Engineer: The target is the ATP-dependent Clp protease adapter protein ClpS: MHAHSQTRLTFNQDPPHEQEDGASGLAVEEAKPILQAPPMYKVVLFNDDYTPMDFVVEVLETFFSLNRELATKIMLTVHTEGRAVCGLFTRDIAETKATQVNQYARESQHPLLCEIEKDG

The starting nanobody is: EVQLVESGGGLVQPGRSLTLSCAASGFDVRYYLVGWYRQAPGKQRELVAAIILDYIEYADSVKGRFTISRDNAKNSIYLQMNSLRPEDTALYYCARSLYLRGPGNPDVWGQGTQVTVSS

In silico complex, binder last:
């Protein structure tokens, strides 16, 4: 009977460590660079003479997940101010959004221009 | 089919008021830049006023006298014309702007309603 030996307490007695808290806390603190916000980028649309207004609204709804009212307001800002910010993203996402918008515009034969700008 | 139908034109004396109506069908008038244009004899067609959502634009010559408005339930826009002058005499058109630059190039026009201001 190994009950005492199997009661080798060393391996059966304390598995219930909350294995997430201390390590999670330390990992979070060890990841202090995570507390530094990444640089953010504006995705910006520019006015032109030939892109239809409803195409701009479609772009904003499709690629920026805006509802029709907000998309229309941003389109109006492009019209009235010459440019409008569509969203704020990390660089990789902002570049992807601008590329998608420009490709869709060109496939639809519109000159609509989308660019990114560093925020700040 | 996208259509715009104007009404409310007529002969009025100077200083009086008139309301023009434009009924839109085939699109939601809230989300498009829709406006009033006019063409006087011998002159080029010119913007009078335009509206989209809460944005309103007026020609300088009518500011303070004319008011554009929209009734979303009727899918219609209106032009209230006060203090009318003989130089307001024109064929008035309702039109929808197509391009991002704004009201310079409408894609859909109504047939027009005549406004004549004379004593």
């Amino acid at each position: 009977m190994h009950a005492h030996s199997q009661t080798r307490l060393t391996f059966n007695q304390d598995p219930p460590h909350e294995q997430e808290d201390g390590a999670s806390g330390l990992a979070v603190e060890e990841a202090k660079p995570i507390l530094q916000a990444p640089p953010m980028y504006k995705v910006v649309l520019f006015n032109d003479d030939y892109t239809p207004m409803d195409f701009v609204v479609e772009v904003l709804e499709t690629f920026f997940s805006l509802n029709r009212e907000l998309a229309t307001k941003i389109m109006l800002t492009v019209h009235t101010e010459g440019r409008a910010v569509c969203g704020l993203f990390t660089r990789d996402i902002a570049e992807t959004k601008a590329t998608q918008v420009n490709q869709y515009a060109r496939e639809s034969q519109h000159p609509l221009l989308c660019e990114i700008e560093k925020d700040g | 089919e996208v259509q715009l139908v104007e009404s409310g034109g007529g002969l009025v004396q100077p200083g009086r008021s008139l309301t023009l109506s434009c009924a839109a069908s085939g699109f939601d008038v809230r989300y498009y830049l829709v406006g009033w244009y006019r063409q006087a004899p011998g002159k080029q067609r010119e913007l009078v006023a335009a509206i989209i959502l809460d944005y309103i634009e007026y020609a300088d010559s009518v500011k303070g006298r004319f008011t554009i408005s929209r009734d979303n339930a009727k899918n219609s826009i209106y032009l209230q014309m006060n203090s009318l002058r003989p130089e307001d005499t024109a064929l008035y058109y309702c039109a929808r702007s197509l391009y991002l630059r704004g009201p310079g190039n409408p894609d859909v026009w109504g047939q027009g309603t005549q406004v004549t201001v004379s004593s």

Analyst: Every structure and every effect on binding here is computed rather than measured.

Engineer: Explain how p.Leu100Thr changes binding to ClpS.

Analyst: It erodes predicted binding. In the binder's CDR3, Leu100 rests against target Asn47, Val56, Met75 and Val78, while its backbone hydrogen-bonds to Thr51 and His79. The variant has no reliable pose, but threonine is probably too short and polar for that largely greasy pocket. The starting design remains the template, our best so far.

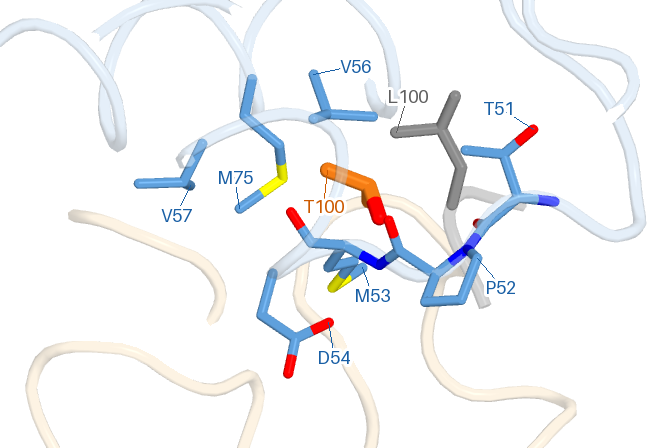
The p.Leu100Thr variant is overlaid on the template's pose, with the old side chain gray, the new one orange, and target residues including Val56 and Met75 blue. Throughout, dashed lines are the polar contacts of just the one model drawn; the text goes by what most predictions agree on, which may be fewer bonds.

Engineer: Were the binder to carry p.Tyr32Asn + p.Leu100Tyr + p.Arg101Leu, how would it fare?

Analyst: Likely worse than the template. Besides changing Leu100, this removes binder Tyr32, which touches target Asp54, and binder Arg101, which forms a salt bridge with target Asp49. Leucine cannot replace that charge, but the new pose is uncertain and no edit can be singled out.

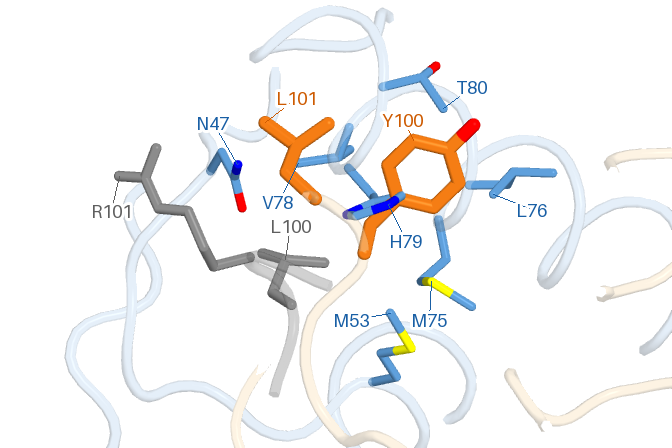
The edits p.Leu100Tyr + p.Arg101Leu are overlaid on the template's pose near target Met75 and His79.

Engineer: Could p.Tyr31Glu + p.Leu98Trp + p.Leu100Trp give a tighter hold?

Analyst: No, a looser hold is predicted. In the template, CDR1's Tyr31 lies against target Arg68, Glu69 and Thr72, and binder Leu98 pairs backbones with target Met53. Losing that ring while adding bulk to CDR3 may disturb the fit, though no dependable pose shows how.

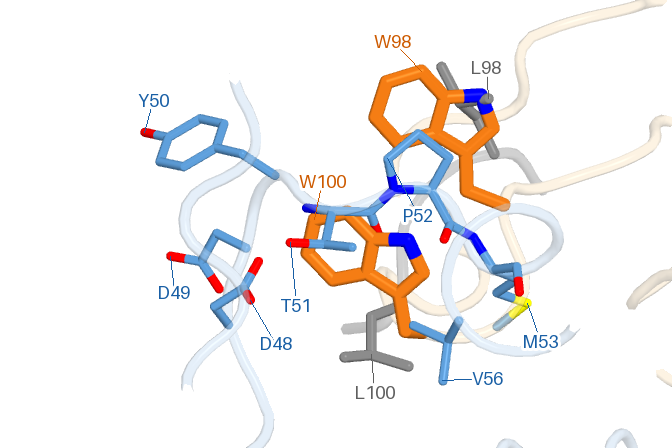
The edits p.Leu98Trp + p.Leu100Trp are overlaid on the template's pose near target Thr51 and Met53.

Engineer: What does p.Tyr99Gly do to binding?

Analyst: It weakens modelled binding. Binder Tyr99 leans on Tyr50 in a target loop. Glycine removes the ring and makes CDR3 more flexible, either of which might explain why the variant cannot be placed confidently.

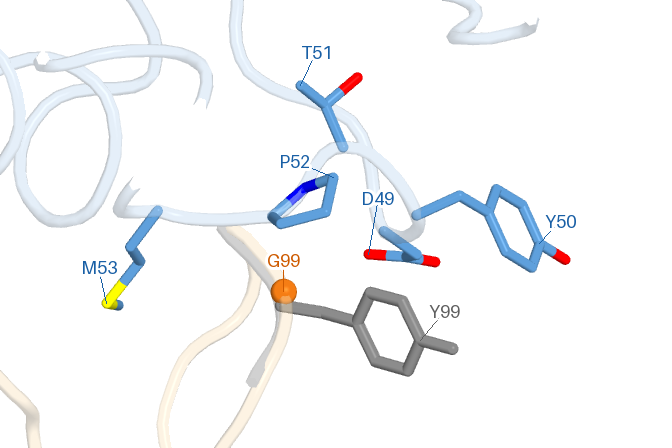
The edit p.Tyr99Gly is shown with target Tyr50 and Pro52.

Engineer: How would p.Tyr31Gln + p.Tyr99Leu + p.Pro103Tyr compare with the template?

Analyst: Likely worse. The binder gives up aromatic rings facing the target's Arg68 helix and Tyr50 loop, along with Pro103, which only grazes target His79. The new contacts are unresolved, as is each edit's share.

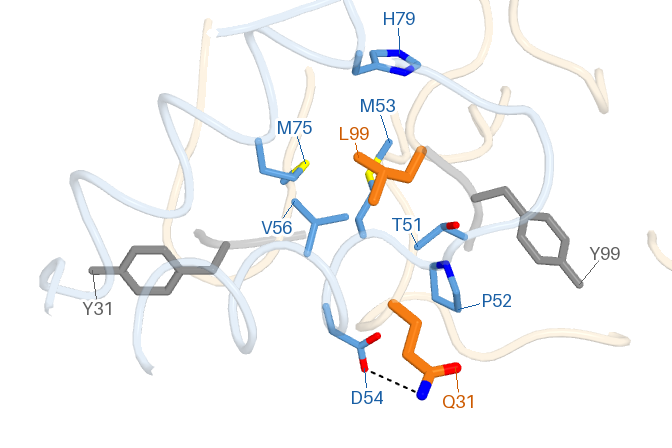
The edits p.Tyr31Gln + p.Tyr99Leu appear with target Pro52, Met53 and His79.

Engineer: Could p.Leu100His tighten the hold?

Analyst: No, it is expected to loosen. No trustworthy pose emerges, but histidine's polar ring plausibly suits target Val56, Met75 and Val78 less well than leucine does.

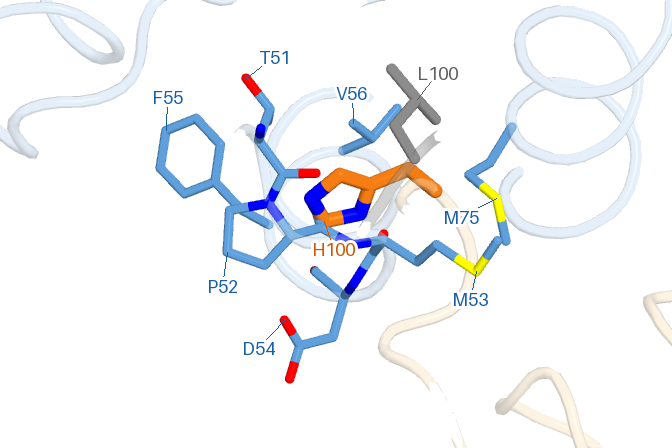
The edit p.Leu100His is overlaid on the template's pose near target Val56 and Met75.

Engineer: Briefly, how does p.Pro103Tyr alone change binding?

Analyst: It boosts predicted binding. Where proline only brushes target His79, binder Tyr103 lies against it and hydrogen-bonds to it, so a ring with a polar tip seems to suit that histidine. Binder Leu33, Leu53 and Ser97 also gain contacts with target His79, Glu69 and Met53 respectively, while binder Tyr32 eases off target Asp54. This becomes the template.

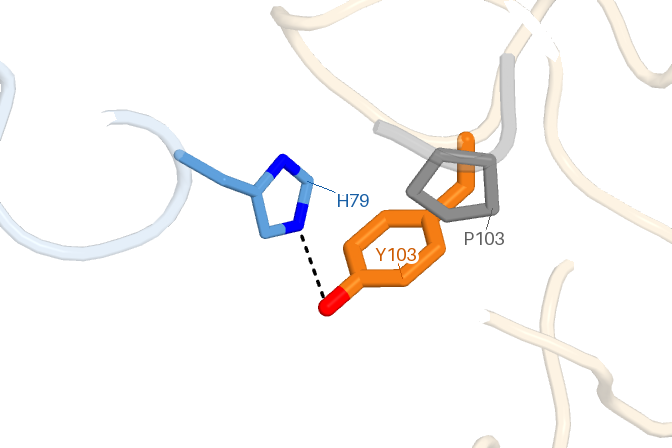
The edit p.Pro103Tyr is shown beside target His79.

Engineer: Were that template to carry p.Leu33Phe + p.Leu98Lys + p.Tyr99Gly, how would it fare?

Analyst: Likely far worse. In the template, Leu33 meets target Met53 and His79, while binder Tyr99 covers target Tyr50 and Pro52. The loss echoes the earlier glycine round, but the other edits may contribute, and the pose is undetermined.

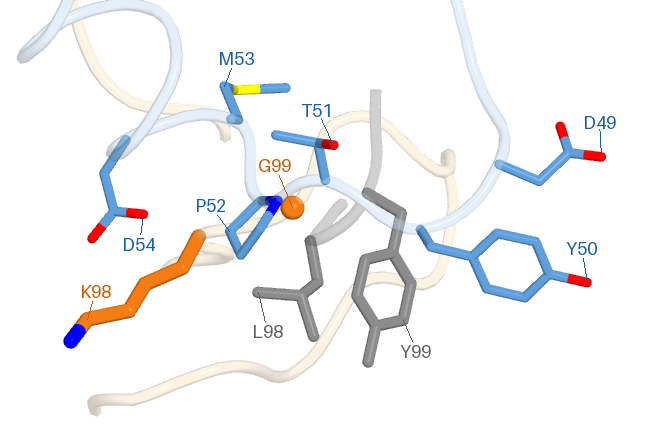
The edits p.Leu98Lys + p.Tyr99Gly appear with target Tyr50, Pro52 and Met53.

Engineer: Could p.Ile52Thr give a firmer grip?

Analyst: No, the computed grip is much looser. Ile52, in the binder's CDR2, spans Thr72 and Leu76 on a target helix, whereas threonine reaches only Leu76. That surface apparently needs the larger, nonpolar side chain.

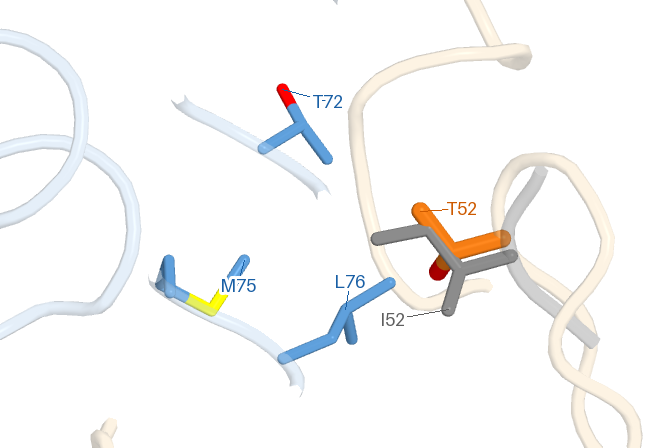
The edit p.Ile52Thr is shown with target Thr72, Met75 and Leu76.

Engineer: Explain how p.Tyr32Ser + p.Leu98Glu + p.Leu100Trp changes binding.

Analyst: It greatly boosts predicted binding. Binder Trp100 trades leucine's pocket contacts and backbone hydrogen bonds for contacts with target Met53, Leu76, His79 and Thr80, a surface its broad ring probably covers well. Binder Glu98 keeps the backbone bond to target Met53, and binder Ser32 makes no lasting contact where tyrosine's was already marginal.

Elsewhere, binder Leu53 exchanges target Glu69 for Leu76, and binder Tyr99 adds target Thr51. Binder Leu33 and Tyr55 lose target His79 and Leu76 respectively. All three edits enter the template, sharing the credit.

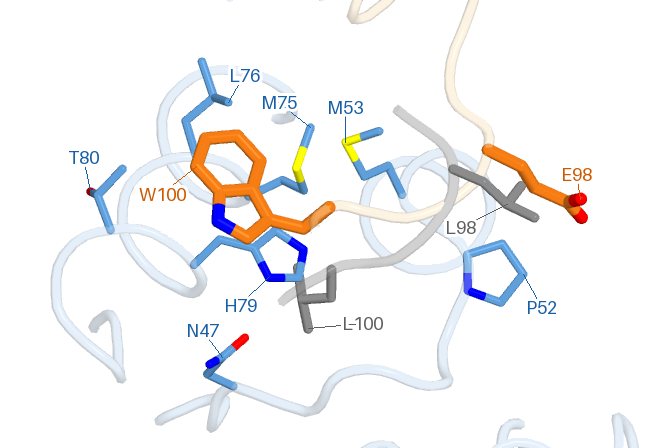
The edits p.Leu98Glu + p.Leu100Trp appear with target Met53, Leu76, His79 and Thr80.

Engineer: How would the reversal p.Trp100Leu fare against this template?

Analyst: Likely far worse. Binder Leu100 returns to the pocket by target Val56, Met75 and Val78 and regains its backbone bonds, but gives up tryptophan's packing. This isolates Trp100 as important here. It also appeared in a losing combination earlier, so its benefit may depend on its neighbours.

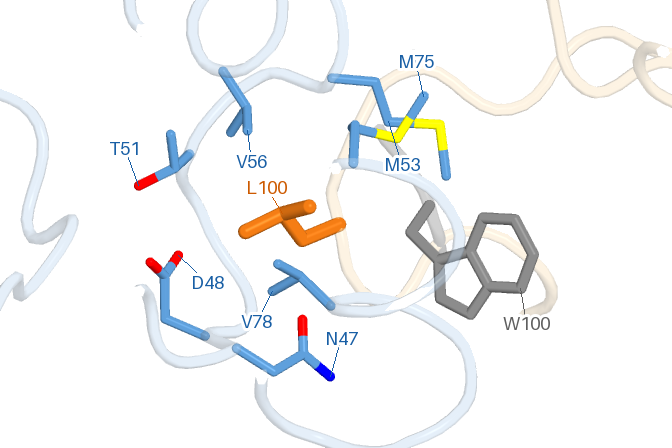
The edit p.Trp100Leu is shown with target Val56, Met75 and Val78.

Engineer: Could p.Leu33Asn + p.Tyr99Ser + p.Arg101His strengthen the hold?

Analyst: No, a far weaker hold is predicted, with no credible pose. Small polar groups replace the binder side chains covering target Tyr50 through Met53, probably sacrificing packing. Binder Arg101 only skims target Asp49 in this template, so it has little contact to lose.

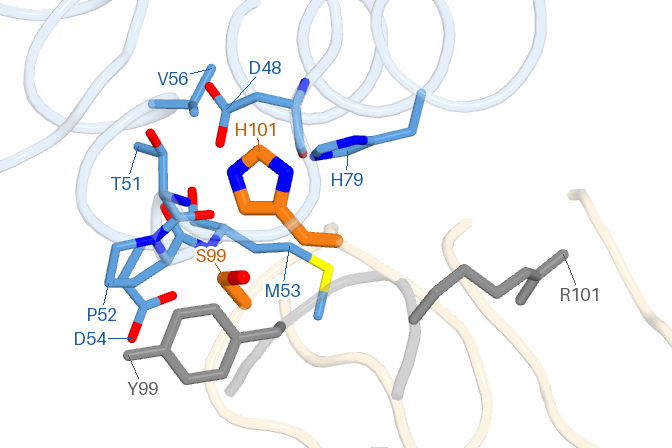
The edits p.Tyr99Ser + p.Arg101His are overlaid on the template's pose near target Asp48, Thr51 and Pro52.

Engineer: What is the effect of p.Leu33Trp + p.Ile52Ser + p.Glu98Arg?

Analyst: It sharply erodes modelled binding. Binder Arg98 keeps the backbone bond, touches target Pro52 and forms a salt bridge with Asp54. Yet binder Trp33 hardly reaches target Met53, and binder Ser52 loses target Thr72 and Leu76. Binder Tyr31, Leu53 and Tyr55 shed helix contacts too. The lost packing seems to outweigh the new charge pair.

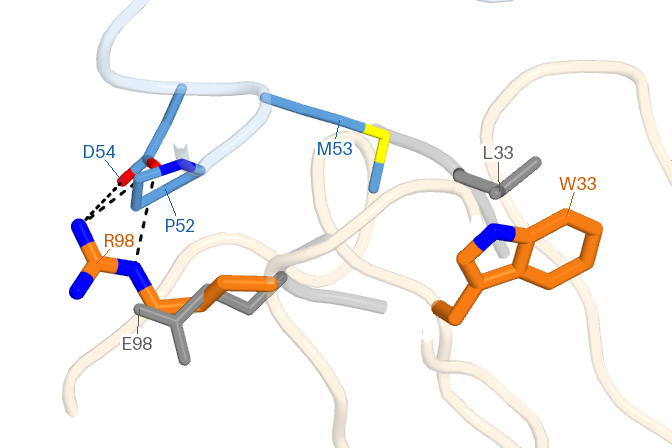
The edits p.Leu33Trp + p.Glu98Arg appear with target Pro52, Met53 and Asp54.

Engineer: Were the current template to carry p.Tyr99Gly, how would it do?

Analyst: Likely far worse. Binder Tyr99 now lies across target Tyr50, Thr51 and Pro52. The variant's placement is unsure, but glycine offers no side chain to cover that loop, and binder Trp100 apparently cannot compensate.

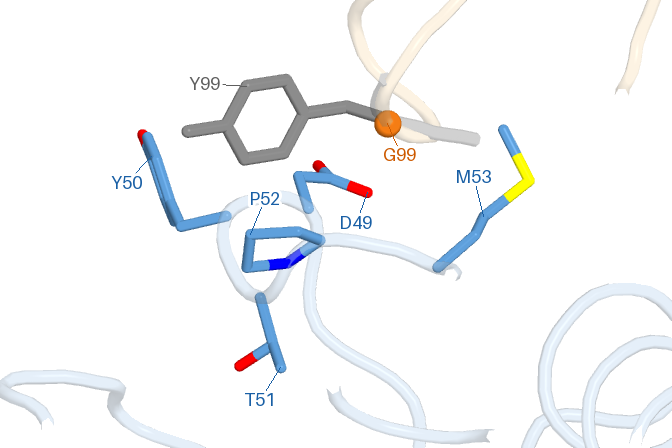
The edit p.Tyr99Gly is shown with target Tyr50, Thr51 and Pro52.

Engineer: Could p.Glu98Trp + p.Tyr99Met + p.Tyr103Leu hold ClpS more tightly?

Analyst: No, the expected hold is much looser. Binder Trp98 merely keeps the backbone bond, and binder Met99 retains target Tyr50 and Pro52 but misses Thr51. Binder Tyr103, which in this template rests on target Tyr50, gives way to a leucine without stable contact, and binder Trp100 loses target Thr80. Thinner aromatic cover of the loop is a plausible cause, though the edits are not separated.

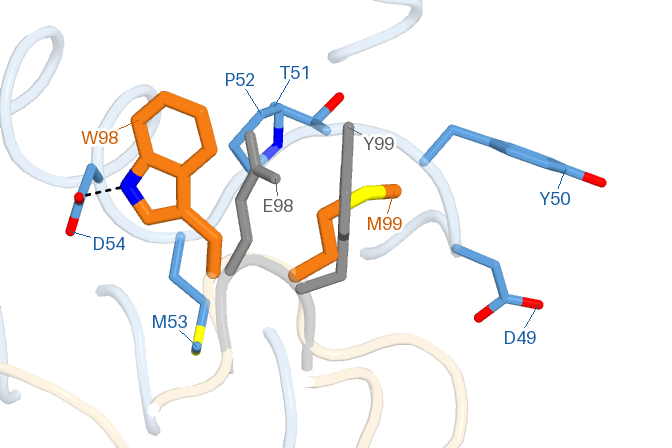
The edits p.Glu98Trp + p.Tyr99Met appear with target Tyr50, Pro52 and Met53.

Engineer: How does p.Tyr99Ser alone change binding?

Analyst: It erodes predicted binding. Binder Ser99 swaps the ring's packing for a hydrogen bond to the backbone of target Asp49, while binder Trp100 gains target Asp49 and Met75 and loses Thr80. The new bond may explain why serine costs less than glycine.

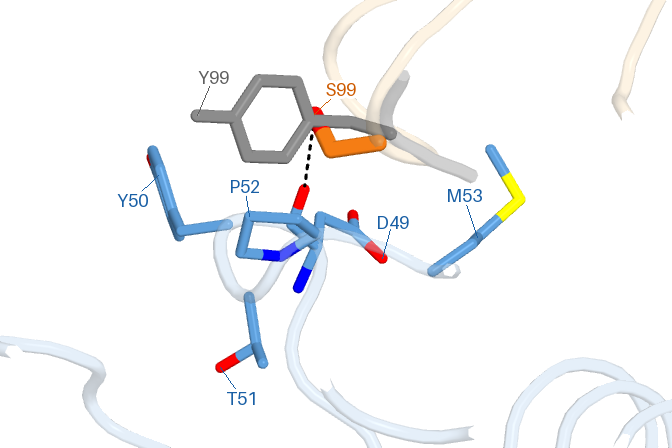
The edit p.Tyr99Ser is shown with target Asp49, Tyr50 and Pro52.

Engineer: How would a binder with p.Tyr31Leu + p.Leu33Trp + p.Tyr99Leu fare?

Analyst: Likely far worse than the template. Leucines replace the binder's rings at the target's Arg68 helix and Tyr50 loop, and a bulky ring replaces the leucine on target Met53. Without a settled pose, the contacts cannot say which matters most.

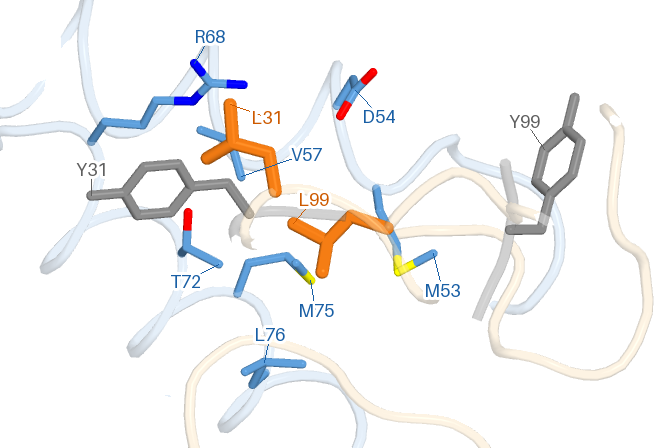
The edits p.Tyr31Leu + p.Tyr99Leu are overlaid on the template's pose with target Met53, Arg68 and Thr72.

Engineer: Which design is best overall?

Analyst: The one carrying p.Tyr32Ser + p.Leu98Glu + p.Leu100Trp + p.Pro103Tyr, which has a confidently modelled interface and is predicted to bind far better than the start: EVQLVESGGGLVQPGRSLTLSCAASGFDVRYSLVGWYRQAPGKQRELVAAIILDYIEYADSVKGRFTISRDNAKNSIYLQMNSLRPEDTALYYCARSEYWRGYGNPDVWGQGTQVTVSS

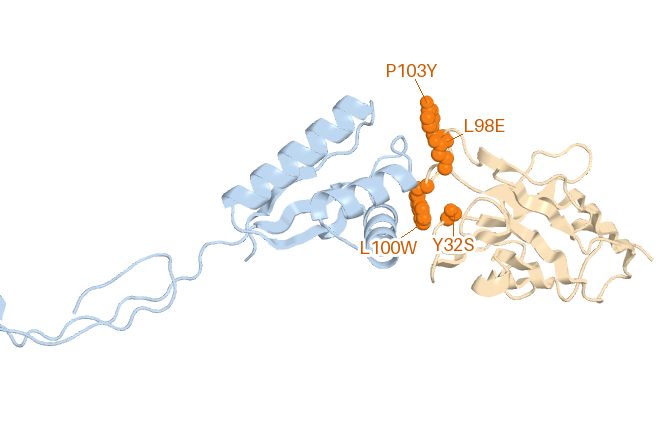
The whole final complex shows ClpS in pale blue and the binder in pale orange, with side chains that differ from the start as orange spheres.

Engineer: What does ClpS want from a binder?

Analyst: The predictions favor aromatic packing from CDR3: Trp100 across target Met53, Leu76, His79 and Thr80, Tyr99 along the target loop from Tyr50 to Pro52, and Tyr103 beside target Tyr50. Binder position 98 bonds to target Met53 through its backbone, which several side chains allow.

They also favor keeping the binder's nonpolar Ile52 against target Thr72 and Leu76. Binder Tyr31, Leu33, Leu53 and Tyr55 complete the packing, though none is tested alone. Avoid stripping the ring from binder position 99, returning 100 to leucine, making 52 small and polar, or giving up packing for a single hydrogen bond or salt bridge.